# Substitutions in a minibinder against a response regulator

The target is a response regulator from Salinarimonas soli.

Target sequence: MTVTVLFVEDDPDLRDVIAYELDLAGFKVLTAGTGEEALEILRERPGAVDWLFTDIRLPGLIDGWRVADEFRFTYPLRPVIFATGAAQERSRDMIESLFMRKPYRASEIVSAFHVLREGWFSCGDDVEALRHIKQRPLGPKLSWAPPGEEPAVAGWKA

Starting binder: MRKLSKEELKAVAKFAIAEKKLGVKLVKEYIEEGASPEEIEEIIDFHEENFERKLKILKEQLQ

Structure prediction before any mutation:
């Protein structure tokens, strides 16, 4: 039941605060200040990290995209949260990811992990949500419609 | 974008829902903390954009 998080952030004060807050929230937390350090942790402890949080921009040669690629190489569906200050996204990285806008507060990161924990271990409802998304009037599946217009989607607390 | 597996499509749906829930949760926190309307708008826009991008992926894959 304890989720192990690798939290990659180059600001040592922010890293310490968030690690403390996540620990209080019941997560086991590993931290890294660089992409290189993050890769070392992933390689030394294969399979031990359940979820990744990383800044996209990190000091050195290894950015957050590369850390996420390494993380997902063995476990392609494990969650990643990316922190971004710019609208630089790759469509691949939208698949199994959340994005956090920088600057962020520690409480926002804790909230993101709570939302993931609540939804990730919930079974059955994801299949129902996918079916309602697929039933949107895309007629026949070629038109766009805003989300939240079907009764089952409306059942989610917005 | 390549064709996504069934499991990948389920993950996109799960993360789309999570994105919406996160946006709502953060807006509530910003309001409670007295954030400016501009700050609240920025959080809304950011997470709604991310949600819409994930919905677009699902719509394209289900064509």
């Amino acid at each position: 039941m304890t989720v192990t998080v690798l939290f990659v952030e180059d600001d040592p004060d922010l890293r310490d605060v968030i690690a403390y807050e996540l620990d209080l929230a019941g997560f086991k937390v590993l931290t890294a200040g660089t992409g290189e350090e993050a890769l070392e942790i992933l390689r030394e402890r294969p399979g031990a990290v359940d979820w990744l949080f990383t800044d996209i921009r990190l000091p050195g040669l290894i950015d957050g995209w590369r850390v996420a690629d390494e993380f997902r190489f063995t476990y392609p569906l494990r969650p990643v949260i990316f922190a971004t200050g710019a609208a630089q996204e790759r469509s691949r990285d939208m698949i199994e990811s959340l994005f956090m806008r920088k600057p962020y507060r520690a409480s926002e990161i804790v909230s993101a992990f709570h939302v993931l924990r609540e939804g990730w271990f919930s079974c059955g409802d994801d299949v129902e949500a996918l079916r309602h998304i697929k039933q949107r009037p895309l007629g026949p599946k070629l038109s766009w419609a805003p989300p939240g217009e079907e009764p089952a989607v409306a059942g989610w607390k917005a | 974008m390549r064709k996504l597996s069934k499991e990948e499509l389920k993950a996109v749906a799960k993360f789309a829902i999570a994105e919406k829930k996160l946006g709502v949760k953060l807006v509530k926190e910003y309001i409670e903390e007295g954030a400016s309307p501009e700050e609240i708008e920025e959080i809304i826009d950011f997470h709604e954009e991310n949600f819409e991008r994930k919905l677009k992926i699902l719509k394209e894959q289900l064509q």

Each effect reported here rests on a model's assessment of a predicted interface; neither structures nor outcomes are measured.

## The target's strand and its surroundings

Problem: The first mutant combines E19→Q and L22→T in binder helix 1 with I44→R in helix 2. E19 rests on target L98, L22 meets target S111, A112 and V115, and I44 has no stable contact. What happens?

Solution: Predicted binding is stronger, and this mutant becomes the parent. Q19 keeps target L98 and hydrogen-bonds to the backbone of target F99. In a shifted pose, T22 meets target M100 and A112, while R44 grazes target L142. Glutamine can donate hydrogen bonds that charged glutamate cannot, which may suit this strand, but no substitution can take sole credit.

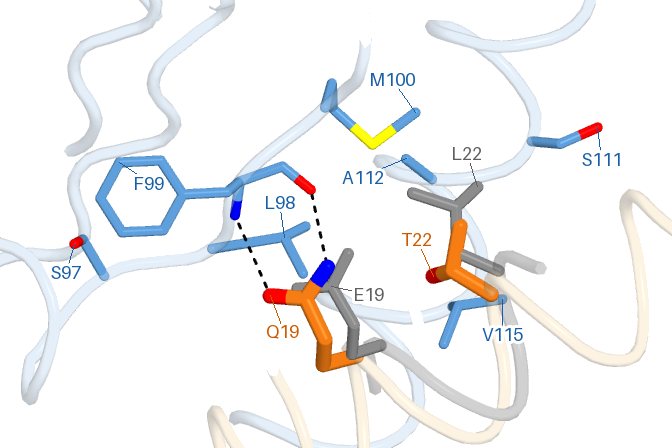
L22→T and E19→Q near target L98, F99, M100 and A112, with old side chains gray, new ones orange and target residues blue. Only one of the repeated predictions is pictured each time, with dashes for its possible hydrogen bonds; only those that persist from model to model count as bonds in the text.

Problem: Binder K56, in helix 2, has no lasting target contact. Does reversing its charge with K56→E matter?

Solution: Predicted binding is essentially unchanged, and the parent stays. E56 also lacks a partner, which probably explains the tolerance.

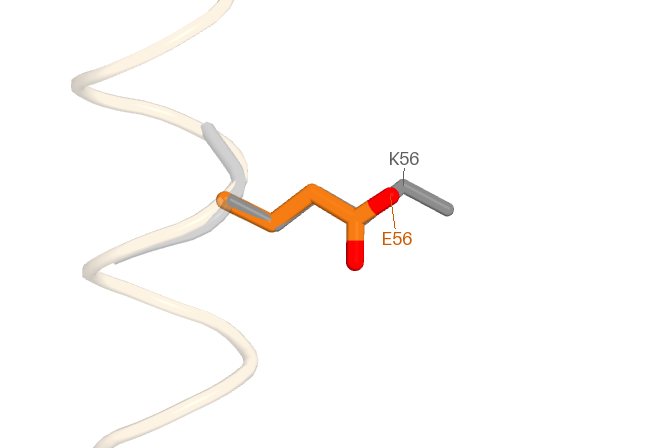
K56→E, with the parent overlaid on the new pose and no target residue close enough to draw.

Problem: Binder K14, in helix 1, forms a salt bridge with target D126, lies against W120 and hydrogen-bonds to the target backbone at G119, W120 and S122. In helix 2, E48 has no stable contact and L58 brushes target L130. What do K14→L, E48→K and L58→K do together?

Solution: They bring a large predicted loss and are dropped. The mutant cannot be placed reliably on the target. Leucine cannot make K14's polar bonds, a plausible cause, though either new lysine could contribute.

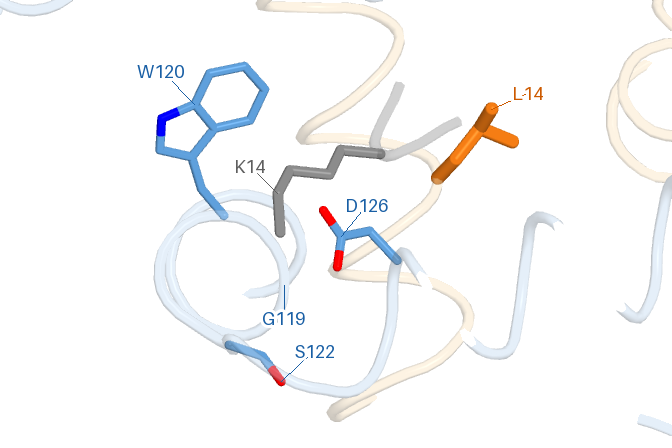
K14→L overlaid on the parent's pose, beside target G119, W120, S122 and D126.

Problem: Binder Q19 contacts target L98 and bonds to the F99 backbone. How does Q19→L fare?

Solution: It is predicted to bind more weakly, so Q19 stays. L19 still touches target L98, but its side chain cannot hydrogen-bond. Binder N50 picks up a bond to the target F99 backbone, while binder K14 loses its links to target G119 and D126. Hydrophobic contact alone seems insufficient at position 19.

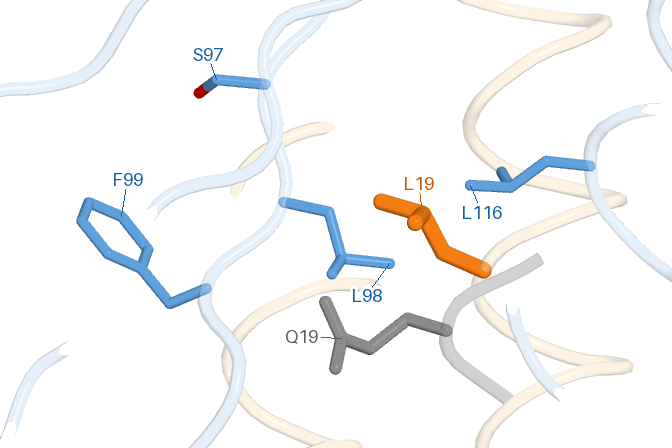
Q19→L beside target S97, L98, F99 and L116.

Problem: Binder L4, in the opening loop, grazes target I95; in helix 1, L26 meets target E108 and I31 meets target W144. What follows from L4→P, L26→Y and I31→L?

Solution: There is little predicted change, and none is kept. The pose shifts: P4 meets target M94, Y26 reaches target M100 and bonds to the E108 backbone, and L31 skims target V153. Losses elsewhere, including binder E29's hydrogen bond to target S111, may offset these additions.

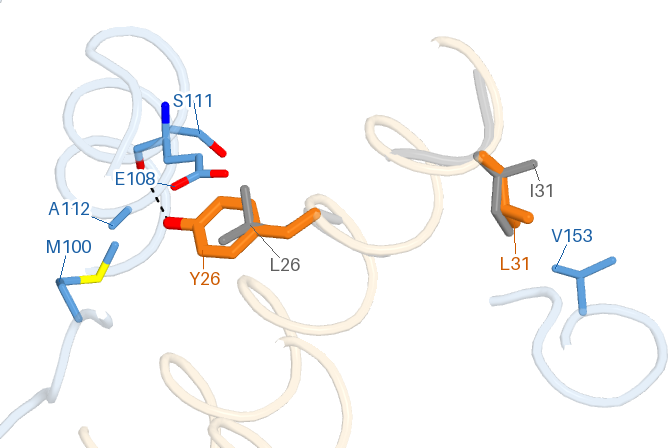
L26→Y and I31→L near target M100, E108 and V153, with the parent overlaid on the new pose.

## Along the two binder helices

Problem: Binder E52, in helix 2, lightly touches target L138. What does neutralizing it with E52→Q do?

Solution: Predicted binding holds level, and E52 stays. Q52 finds no regular partner, suggesting that this charge matters little in the current pose.

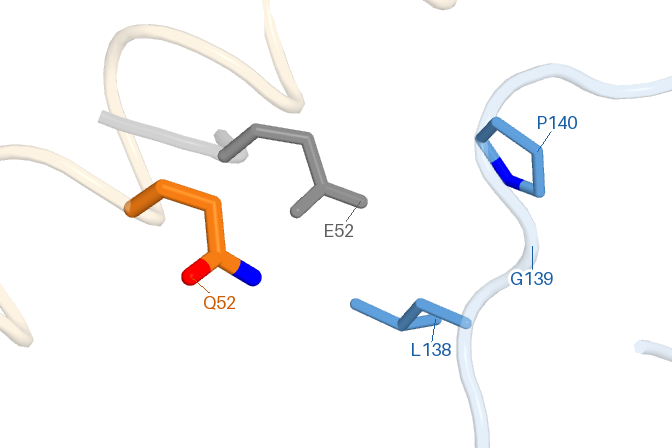
E52→Q near target L138, G139 and P140.

Problem: In binder helix 1, E7 brushes target L77 and E33 forms a salt bridge with target R105; in helix 2, N50 rests on target F99. How does a mutant with E7→W, E33→W and N50→T compare?

Solution: Its predicted binding is far weaker, and it is discarded. No dependable pose emerges to explain why. Two bulky tryptophans may be hard to accommodate, and β-branched threonine may fit the helix poorly.

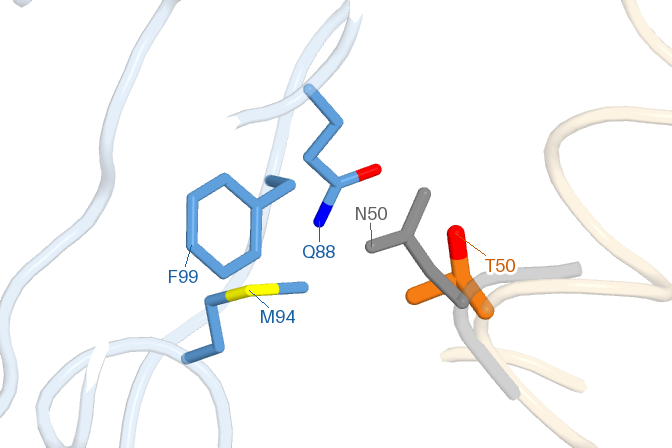
N50→T overlaid on the parent's pose, near target Q88, M94 and F99.

Problem: Binder T22 meets target M100 and A112. In helix 2, F46 nestles among target T84, F99, M100 and R101, while L55 has no stable contact. What is the effect of T22→D, F46→V and L55→A?

Solution: The predicted loss is large, so the parent stands. The mutant's placement is uncertain. Valine probably leaves much of the aromatic ring's space empty, and aspartate may bury a charge against nonpolar groups, but the three effects cannot be separated.

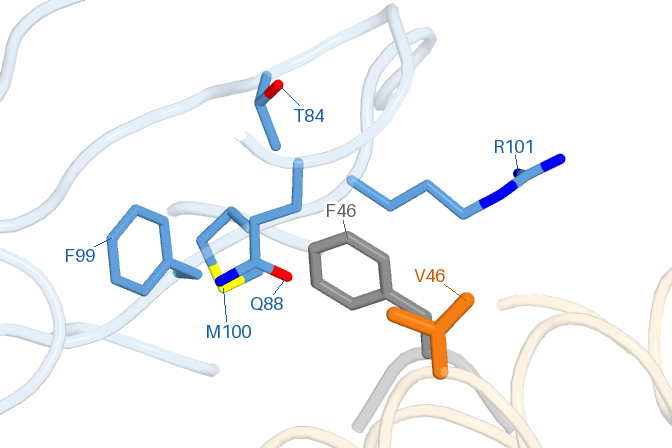
F46→V overlaid on the parent's pose, among target T84, F99, M100 and R101.

Problem: Binder N50 lies against target F99. What does the hydrophobic substitution N50→L do?

Solution: It leaves predicted binding about the same and is not kept. L50 retains target F99 and adds R90, so a polar side chain appears optional here.

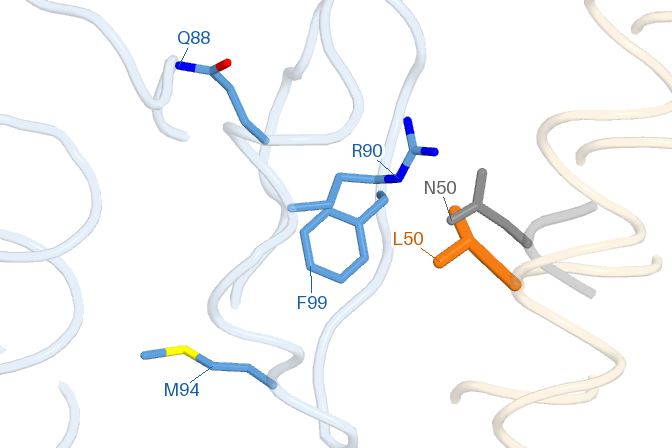
N50→L near target Q88, R90, M94 and F99.

Problem: Binder E52 grazes target L138. What if E52→K reverses its charge?

Solution: Mutant and parent are predicted to bind similarly, and the parent stays. Like Q52, K52 has no persistent contact, which likely makes its charge unimportant.

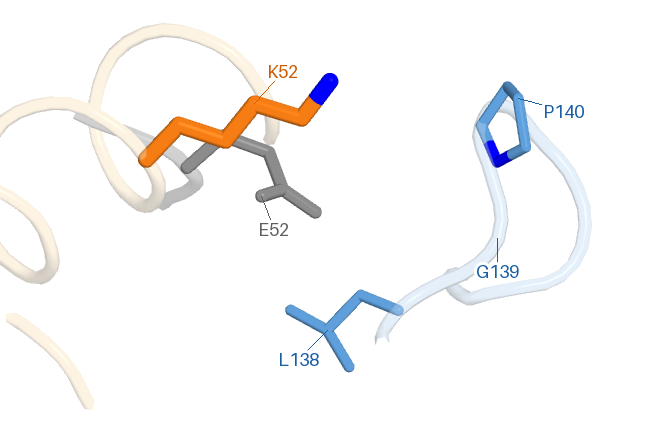
E52→K near target L138, G139 and P140.

Problem: Binder E33 pairs with target R105. How does E33→A fare?

Solution: Predicted binding hardly moves, and E33 is retained. Alanine gives up the salt bridge, which apparently contributes little, as is common when water competes for charged groups.

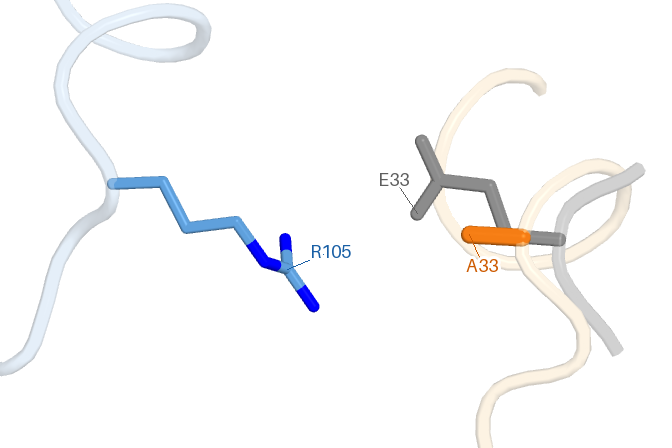
E33→A beside target R105.

Problem: Binder K28 in helix 1 and E48 in helix 2 lack stable contacts, and E52 only skims target L138. What do K28→F, E48→K and E52→A produce?

Solution: This mutant is predicted to bind far more weakly and is dropped. It has no trustworthy pose, and the parent's contacts do not explain the loss. E48→K now appears in two large predicted losses, making it a suspect, though it is never tested alone.

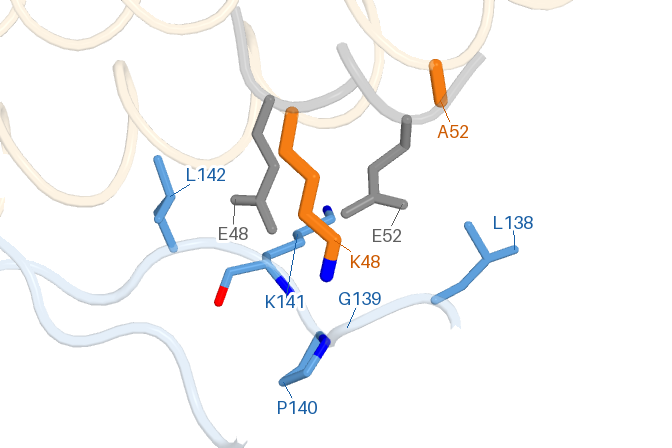
E48→K and E52→A overlaid on the parent's pose, near target L138 through L142.

Problem: Binder Q19 touches target L98 and hydrogen-bonds to the F99 backbone. What does the similarly sized replacement Q19→M do?

Solution: The result is a predicted loss, and Q19 stays. M19 lies against target L98 and F99 without the hydrogen bond. Leucine and methionine both lack glutamine's amide, which points to that group as the useful feature.

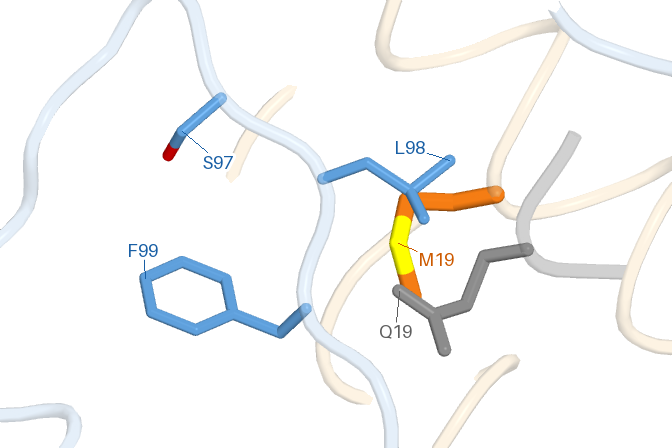
Q19→M beside target S97, L98 and F99.

## Helix 2 and the target's C-terminal region

Problem: Binder K59, late in helix 2, has no lasting target contact. What happens with K59→W?

Solution: Predicted binding is much weaker, so K59 stays. No reliable pose is found, and lost K59 contacts cannot be the explanation. The bulky ring may interfere with how the neighboring target segment settles.

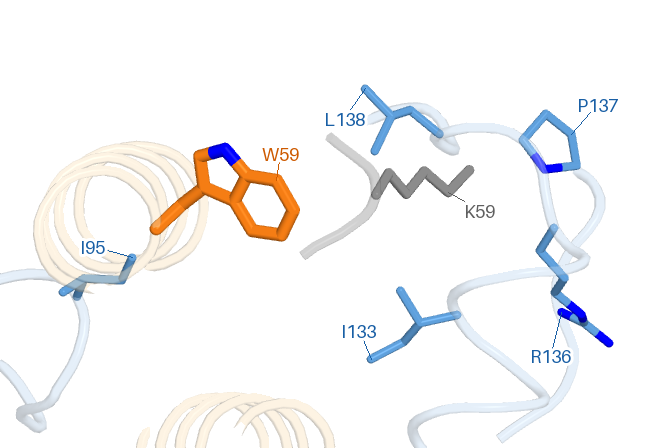
K59→W overlaid on the parent's pose, near target I95, I133, R136 and L138.

Problem: Binder E49, also in helix 2, has no lasting target contact. What happens with E49→N?

Solution: There is a predicted gain, and this mutant becomes the parent. N49 rests on target L138 and the pose shifts. Binder E52 now bonds to the backbone of target R136, binder K54 meets target M94, and binder L55 meets target L130. A shorter, uncharged side chain may let the target's loop lie closer to helix 2.

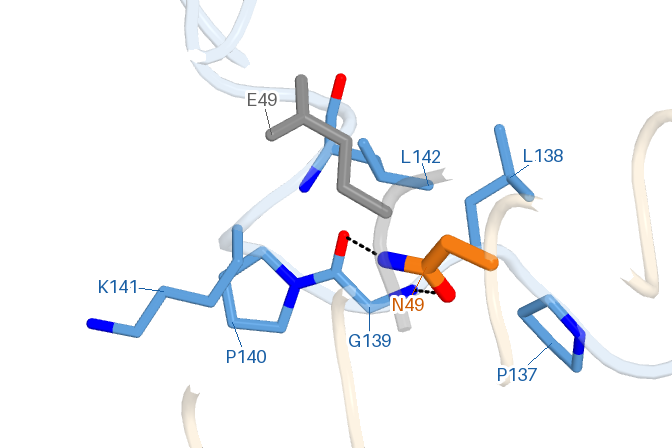
E49→N beside target P137 through L142.

Problem: In this parent, binder E52 hydrogen-bonds to target Q135 and R136 and forms a salt bridge with the latter. Binder K56 bonds through its backbone to target Q135, and binder K59 bonds to the target backbone at R131 and I133. What do E52→L, K56→E and K59→Q do?

Solution: Predicted binding is about equal, and the parent stays. L52 and E56 merely brush target Q135, while Q59 bonds to the target backbone at L130, R131 and I133. Either the lost bonds are worth little, or new contacts, including binder K21 against target V115, compensate.

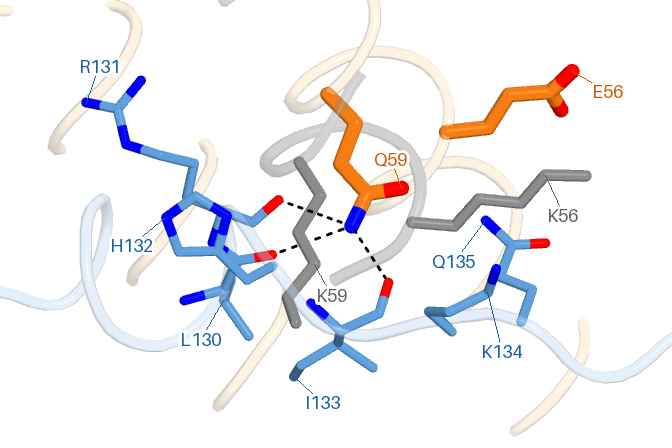
K59→Q and K56→E near target L130 through Q135.

## The whole interface

The best design carries E19→Q, L22→T, I44→R and E49→N, and is predicted to bind far more tightly than the starting binder.

Final binder: MRKLSKEELKAVAKFAIAQKKTGVKLVKEYIEEGASPEEIEEIRDFHENNFERKLKILKEQLQ

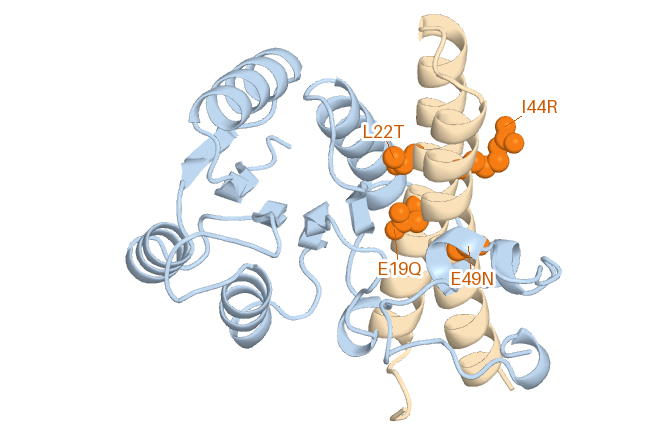
The final complex, with the target pale blue, the binder pale orange and substituted side chains as orange spheres.

The predictions most clearly favor two neutral amides on the binder: glutamine at 19, bonding to the target F99 backbone, and asparagine at 49, against target L138. The modelled interface also rests on aromatic binder F15 against target P79, L98 and W120, aromatic F46 against target F99 through R101, positively charged K14 beside target D126, and small, uncharged T22 against target M100 and A112. None of those four is tested alone.

The predictions tolerate alanine at binder position 33, leucine at 50 and several changes at 52 and 56, so an added contact or a lost salt bridge need not matter. They disfavor leucine or methionine at 19 and tryptophan at 59. Less certainly, because the evidence comes from combinations, they argue against removing K14, shrinking F46, placing aspartate at 22 or lysine at 48, and combining tryptophans at 7 and 33 with threonine at 50.